A minibinder against a universal stress protein from Paracoccaceae

The target is a universal stress protein from Paracoccaceae, and the sequence shown may be one domain of it.

Target sequence: MYRNILVPVDLTHEEVANRILTLAKRLSASGARVTVIHVLPDIPSYVDTYVPHDVREARAKEQREILERMVAAAGLKADVRIAYGPPHNRILDVLDEVAPDLVIIGSHRPGLSDYFLGSTAARVVRHAQCSVLVDR

Starting binder, 77 residues: MTKEEAIAELKALLRELKELEKKLDNEELRQSVAFYEDFIGFLERTKLKISNEFFANLERIMEKLVREYRREVEEQQ

Predicted structure:
């Protein structure tokens, strides 16, 4: 049982996201801290100059609400975070901040061999000084 | 121009970018496609009032990208 779990989620792959949230619930100790993060793509610089602040905020709010509902459906109490940027960088930033004893990552490429590890998951495995569960 | 019409134009441009993505091994284009797919979906779903000027600017940006990547495909021939 783990006491401090980080769960990076990709909302574009909802089935994988639900599966790893369920796994986080099953592996969490009573009173465990769970942090769930989804990283949104950065707005390209050419677009960014035209994006109103309220549009930026609303996009993040929508994604937070979706993720909060998924977390609640899994029976988790979690700190839900939305970040912008390269997924690996934002995930590693939170990993360093939170110092978890477990990171749970979905790594899934249908139609590829079982030996292929996604670039985000590979970077987390190399960086983390804690257990990393890669759900395939 | 209505929101529905603006979204339809953006989706048409996105389809063009996706076709160009298939012809090019270009990480920057892949990232652009991922962003526009997510962002256009958000614009379609949101209740926020989006100005026609914003839609026009976004269309112009995407049209420019389509032209630039088409030129890149042609240069590879």
């Amino acid at each position: 049982m783990y006491r401090n779990i980080l769960v990076p989620v990709d909302l574009t792959h909802e089935e994988v996201a639900n599966r790893i949230l369920t796994l986080a619930k099953r592996l969490s100790a009573s009173g465990a801290r769970v942090t769930v993060i989804h990283v949104l793509p950065d707005i390209p610089s050419y677009v960014d100059t035209y994006v109103p602040h309220d549009v930026r905020e609303a996009r993040a709010k929508e994604q937070r609400e979706i993720l909060e509902r998924m977390v609640a459906a899994a029976g988790l109490k979690a700190d839900v975070r939305i970040a912008y940027g390269p997924p690996h960088n934002r995930i590693l930033d939170v990993l360093d901040e939170v110092a978890p004893d477990l990171v749970i990552i979905g790594s899934h490429r249908p139609g590829l061999s079982d030996y292929f590890l996604g670039s985000t998951a590979a970077r987390v495995v190399r960086h983390a000084q804690c257990s990393v569960l890669v759900d395939r | 121009m209505t929101k529905e019409e603006a979204i339809a134009e953006l989706k048409a441009l996105l389809r063009e970018l996706k076709e160009l993505e298939k012809k090019l091994d270009n990480e920057e284009l892949r990232q652009s496609v991922a962003f526009y797919e997510d962002f256009i979906g958000f614009l379609e779903r949101t209740k926020l009032k989006i100005s026609n000027e914003f839609f026009a600017n976004l269309e112009r940006i995407m049209e420019k990208l389509v032209r630039e990547y088409r030129r890149e495909v042609e240069e590879q021939q």

All structures and binding outcomes described here were computed; none was measured.

The first design carried L to E at position 48 of the binder. L48 sits in the loop after helix 2, where it lay against the target's V55 and A58. The replacement was disfavored by the calculation, and the starting binder remained the parent. E48 still touched A58 but came close to the target's D54, which has the same charge. Contacts from the binder's F39 to V55 and from F42 to E62 also disappeared. Repulsion between the two acids probably contributed.

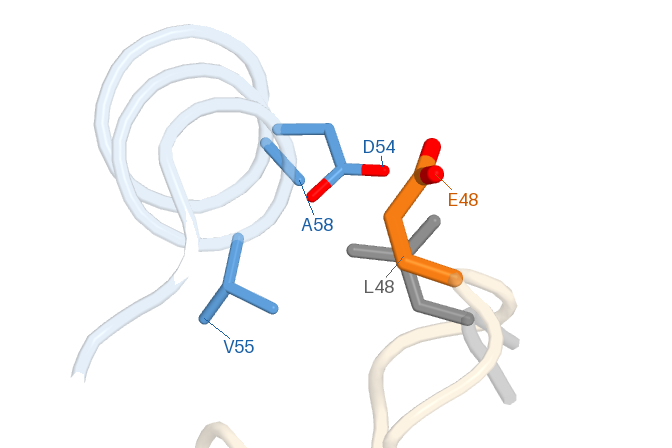
L to E at position 48, with the old side chain in gray, the new one in orange and the target's D54, V55 and A58 in blue. Throughout, dashed lines are the polar contacts of just the one model drawn; a bond that most other predictions lack is treated as absent in the text.

The next design had L to M at position 58, in helix 3. L58 made only a slight contact with the target's V47. The calculation saw essentially no difference from the parent, so the replacement was not kept. M58 grazed V47 just as L58 had. Elsewhere, the binder's S32 gained a hydrogen bond to the target's Y46, and L65 came to rest on the same tyrosine. The likely reason for the flat result is that one flexible, greasy side chain took the place of another at the edge of the contact.

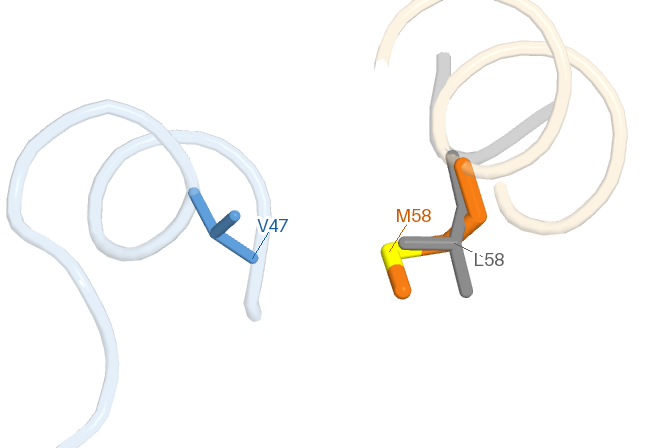
L to M at position 58, with the target's V47.

Then came Y to F at position 36, in helix 2. This removes a single hydroxyl group from a side chain that lay against the target's V47. The design is expected to be a stronger binder than the parent, and F36 was carried forward. F36 touched both Y46 and V47. The S32 hydrogen bond to Y46 and the L65 contact with it appeared here too, but they had also accompanied the neutral change at position 58, so they are unlikely to be the whole explanation. A plausible reason is that the purely nonpolar ring is better suited to this greasy spot.

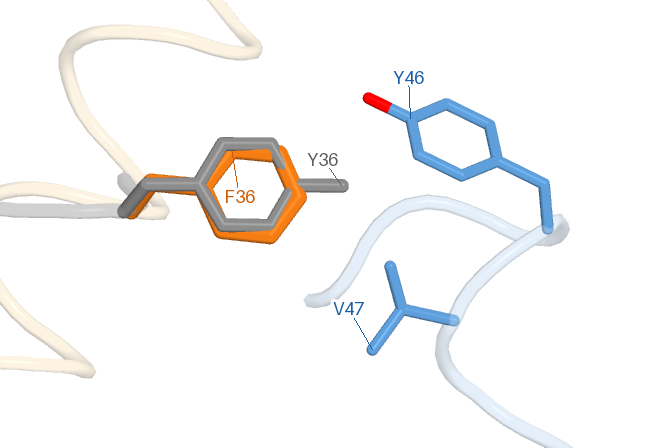
Y to F at position 36, with the target's Y46 and V47.

Position 36 was changed again, this time F to I. In the new parent, F36 rested on the target's Y46 and V47. The design is expected to be a weaker binder, and F36 stayed. I36 kept only a slight contact with Y46, and the binder's D38 lost its contact with P41. Isoleucine is nonpolar but smaller and not aromatic, so it probably covers less of this surface.

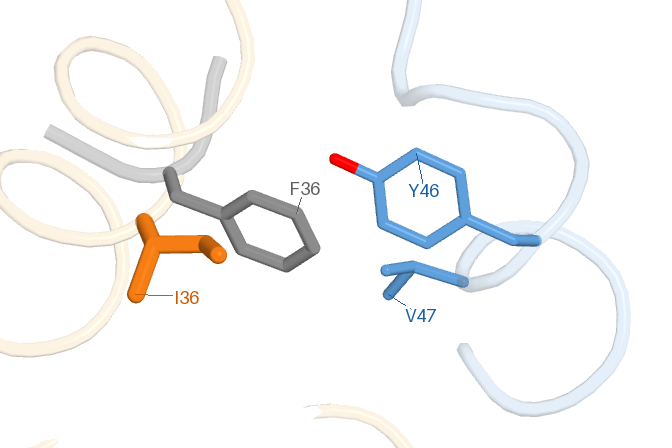
F to I at position 36, with the target's Y46 and V47.

Another design took L to H at position 43, also in helix 2. L43 had merely brushed the target's V55. The calculation strongly disfavored the replacement, and the parent was unchanged. Yet H43 made a fuller contact with V55, and the binder's L58 gained one with V47. The contacts therefore do not explain the size of the loss. Putting a polar side chain where a greasy one had been may be part of it.

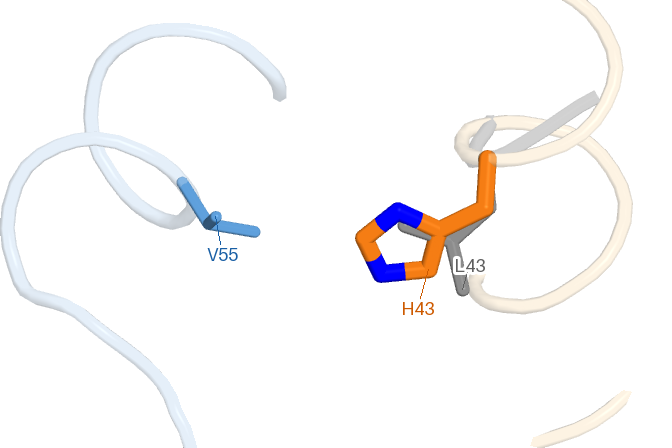
L to H at position 43, with the target's V55.

At position 38 in helix 2, D was replaced by M. D38 touched the target's P41 and formed a salt bridge with R59. With methionine there, the design is expected to be a weaker binder than the parent, which kept its aspartate. M38 lay against T12 and P41, but an uncharged side chain cannot form a salt bridge with R59. That loss is the likeliest reason, and the added contact with T12 did not make up for it.

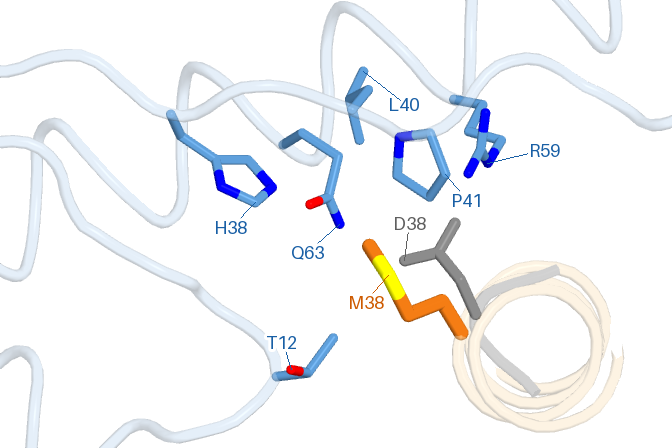
D to M at position 38, with the target's T12, H38, L40, P41, R59 and Q63.

The following design had F to L at position 42, near the end of helix 2. F42 lay across the target's A58, R59 and E62. This replacement is expected to give a much weaker binder, and F42 was retained. L42 touched only R59 of those three, while the binder's D38 lost P41 and F39 lost R59. The smaller side chain, with no aromatic ring, probably fills the site less well.

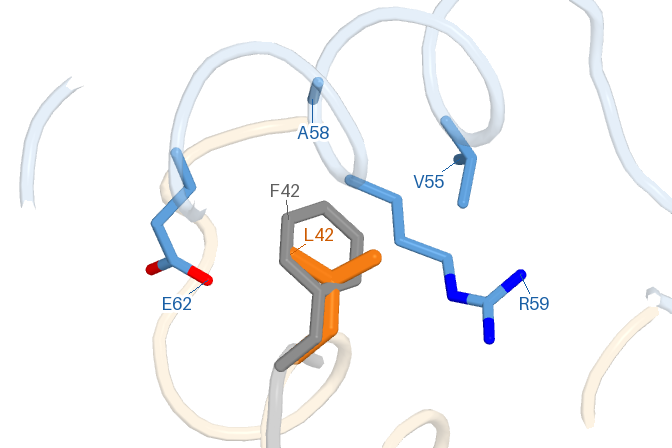
F to L at position 42, with the target's V55, A58, R59 and E62.

F to M at position 35 came next. F35, in helix 2, sat against the target's I43, P44 and V47, a nonpolar patch. The design was heavily disfavored by the calculation, leaving the parent in place. M35 reached the same three residues, and the only listed loss was the contact between the binder's F36 and Y46. So the contacts account for little of the drop, though the loss of the aromatic ring may matter.

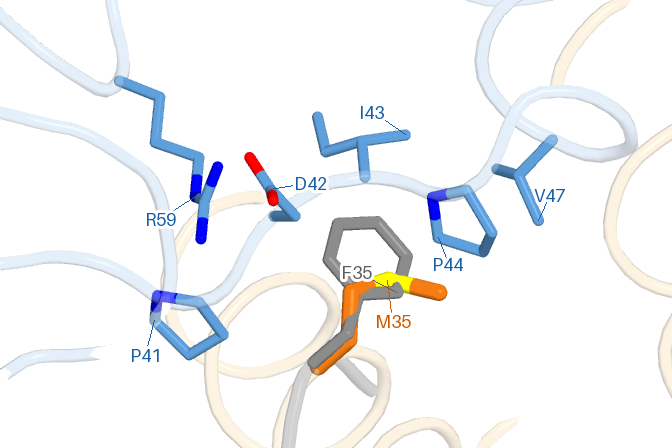
F to M at position 35, with the target's P41, D42, I43, P44, V47 and R59.

The same position was then changed from F to H, with F35 again starting from its contacts with the target's I43, P44 and V47. The result is expected to be a far weaker binder, and it was set aside. The modelled binder shifted on the target: H35 touched P41 and I43, the S32 hydrogen bond to Y46 was lost, and F36 left Y46 for P44. D38 exchanged P41 for T12, and F39 picked up I43. Histidine has a ring, but a polar one, which probably suits this greasy patch poorly.

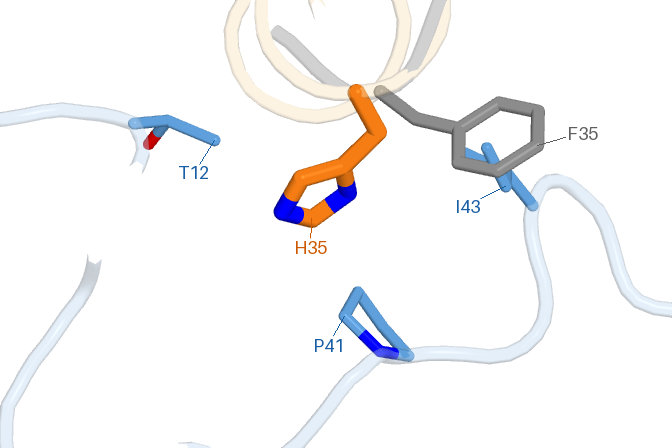
F to H at position 35, with the old binder laid onto the new pose and the target's T12, P41 and I43.

A further design placed L at position 35 instead of F, whose ring covered the target's I43, P44 and V47. It too was strongly disfavored by the calculation, and F35 stayed. L35 kept only I43. The binder's F39 gained I43, but S32 lost its hydrogen bond to Y46, F36 its contact with Y46, and D38 its contact with P41. Leucine is greasy enough, so its smaller size and missing ring are the likelier problem.

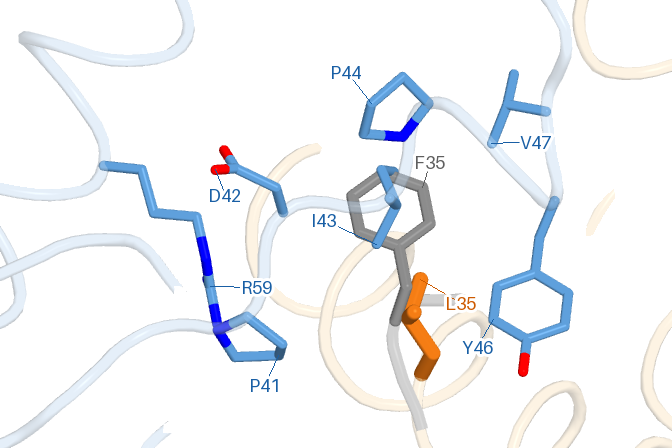
F to L at position 35, with the target's P41, D42, I43, P44, Y46, V47 and R59.

Back at position 42, F was replaced by I. F42 was in contact with the target's A58, R59 and E62. The design is expected to be a much weaker binder, so the phenylalanine was kept. I42 touched R59 and Q63 but no longer A58 or E62, and the binder's R60 gained a hydrogen bond to Y50. That new bond did not rescue the design. As with leucine, the probable cause is a smaller side chain without a ring.

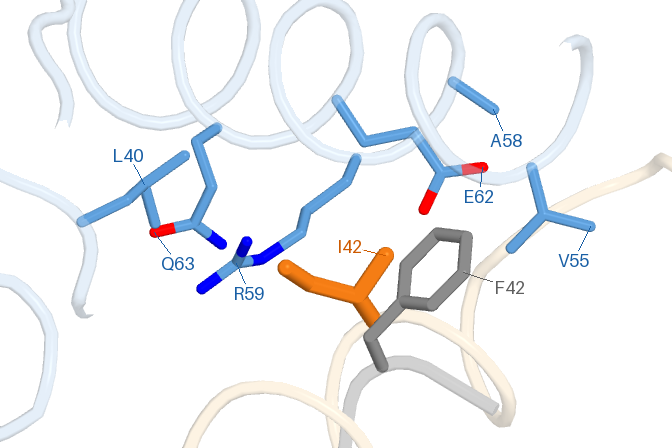
F to I at position 42, with the target's L40, V55, A58, R59, E62 and Q63.

F to E at position 36 put a charge where the parent's phenylalanine rested on the target's Y46 and V47. The calculation disfavored this by a wide margin, and F36 remained. E36 formed a hydrogen bond to Y46 but lost the contact with V47. One hydrogen bond apparently does not repay the cost of placing a charged group against a largely nonpolar surface.

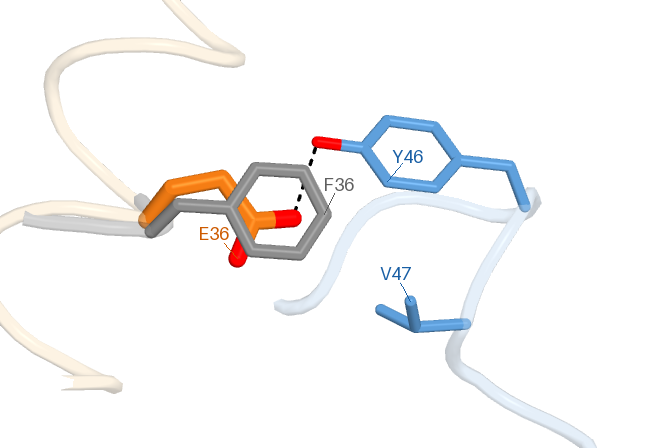
F to E at position 36, with the target's Y46 and V47.

In the next design, position 42 went from F to R, replacing a ring that lay on the target's A58, R59 and E62. It is expected to bind far more weakly than the parent, which was left as it was. The model could not place this binder reliably, so there are no new contacts to interpret. Arginine might have been drawn to E62, but it would also bring a positive charge near R59, which may have counted against it.

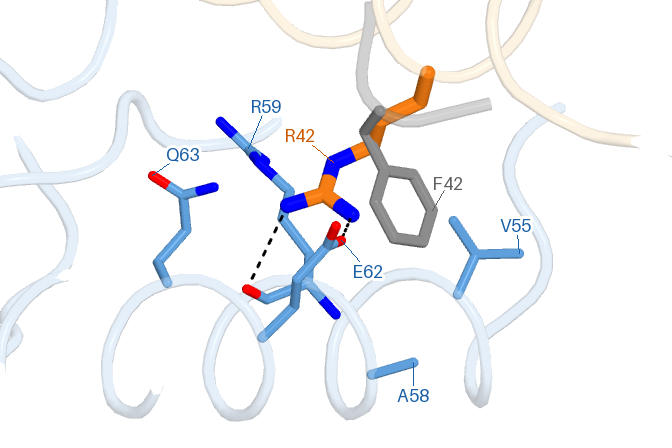
F to R at position 42, with the target's V55, A58, R59, E62 and Q63.

The loop between helices 2 and 3 was the site of I to W at position 50. I50 had only a marginal contact with the target's V55. The tryptophan version is expected to be a weaker binder and was not adopted. W50 gained real contact with P52 and V55, while the binder's L48 lost V55. The bulky newcomer may simply have displaced a neighbor that was already well placed.

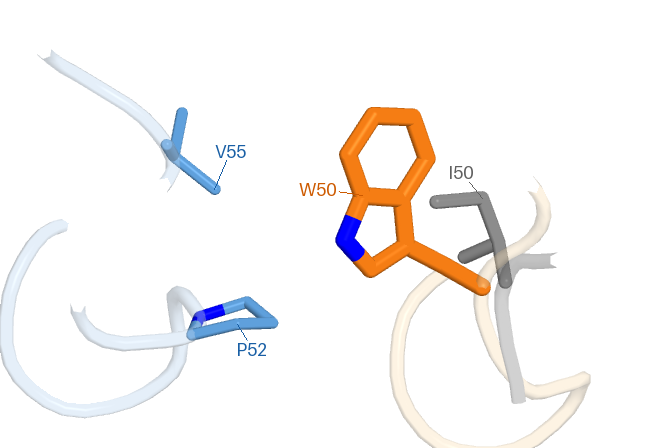
I to W at position 50, with the target's P52 and V55.

Position 38 was revisited with D to E, which keeps the negative charge and lengthens the side chain. D38 touched the target's P41 and formed a salt bridge with R59. The replacement was favored by the calculation, and E38 became part of the parent. It kept both interactions and added contacts with L40 and along R59. The longer side chain probably reaches more of the surface without giving up the charge pairing.

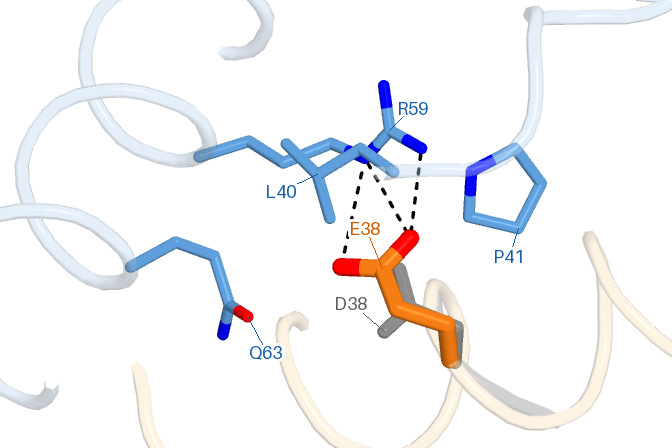
D to E at position 38, with the target's L40, P41, R59 and Q63.

The final design had A to E at position 56, in helix 3. A56 made no steady contact with the target. The outcome was about level with the parent, so alanine stayed. E56 made no steady contact either, which fits a position that takes little part in binding.

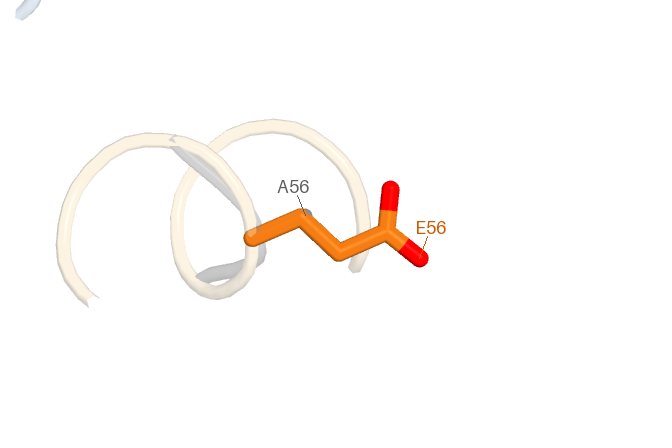
A to E at position 56, where no target residue is close enough to be drawn.

The overall best design is therefore the starting binder with Y to F at position 36 and D to E at position 38. It is expected to be a much stronger binder than the start, and its modelled interface is confident.

Final binder: MTKEEAIAELKALLRELKELEKKLDNEELRQSVAFFEEFIGFLERTKLKISNEFFANLERIMEKLVREYRREVEEQQ

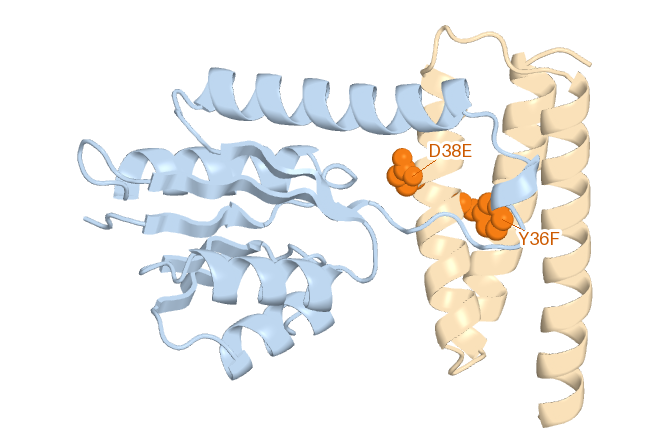
The whole final complex, with the target in pale blue, the binder in pale orange and the side chains that differ from the start as orange spheres.

The predictions favor a binder that covers this target's greasy surface with aromatic rings and places charge only where it finds a partner. Helix 2 carries most of what was tested. Position 35, facing I43, P44 and V47, favors phenylalanine; methionine, leucine and histidine all fell far short. Position 42, against A58, R59 and E62, also favors phenylalanine over leucine, isoleucine and arginine. At position 36, beside Y46 and V47, phenylalanine did better than tyrosine or isoleucine, and glutamate did much worse.

Position 38 wants an acid to pair with R59, with glutamate preferred to aspartate and methionine worse than either. Leucine is favored at 48, where an acid would sit near D54, and at 43, though the reason there is unclear. Added bulk at position 50 did not help, while positions 56 and 58 tolerated the one change each received. F39, R45, F54, N57 and I61 also touch the target in the final model, R45 through a salt bridge with E62, but none was varied, so their importance is only inferred. The main things to avoid are polar or charged side chains on the greasy patches, smaller side chains in place of the rings at 35, 36 and 42, and the assumption that an extra contact means stronger predicted binding.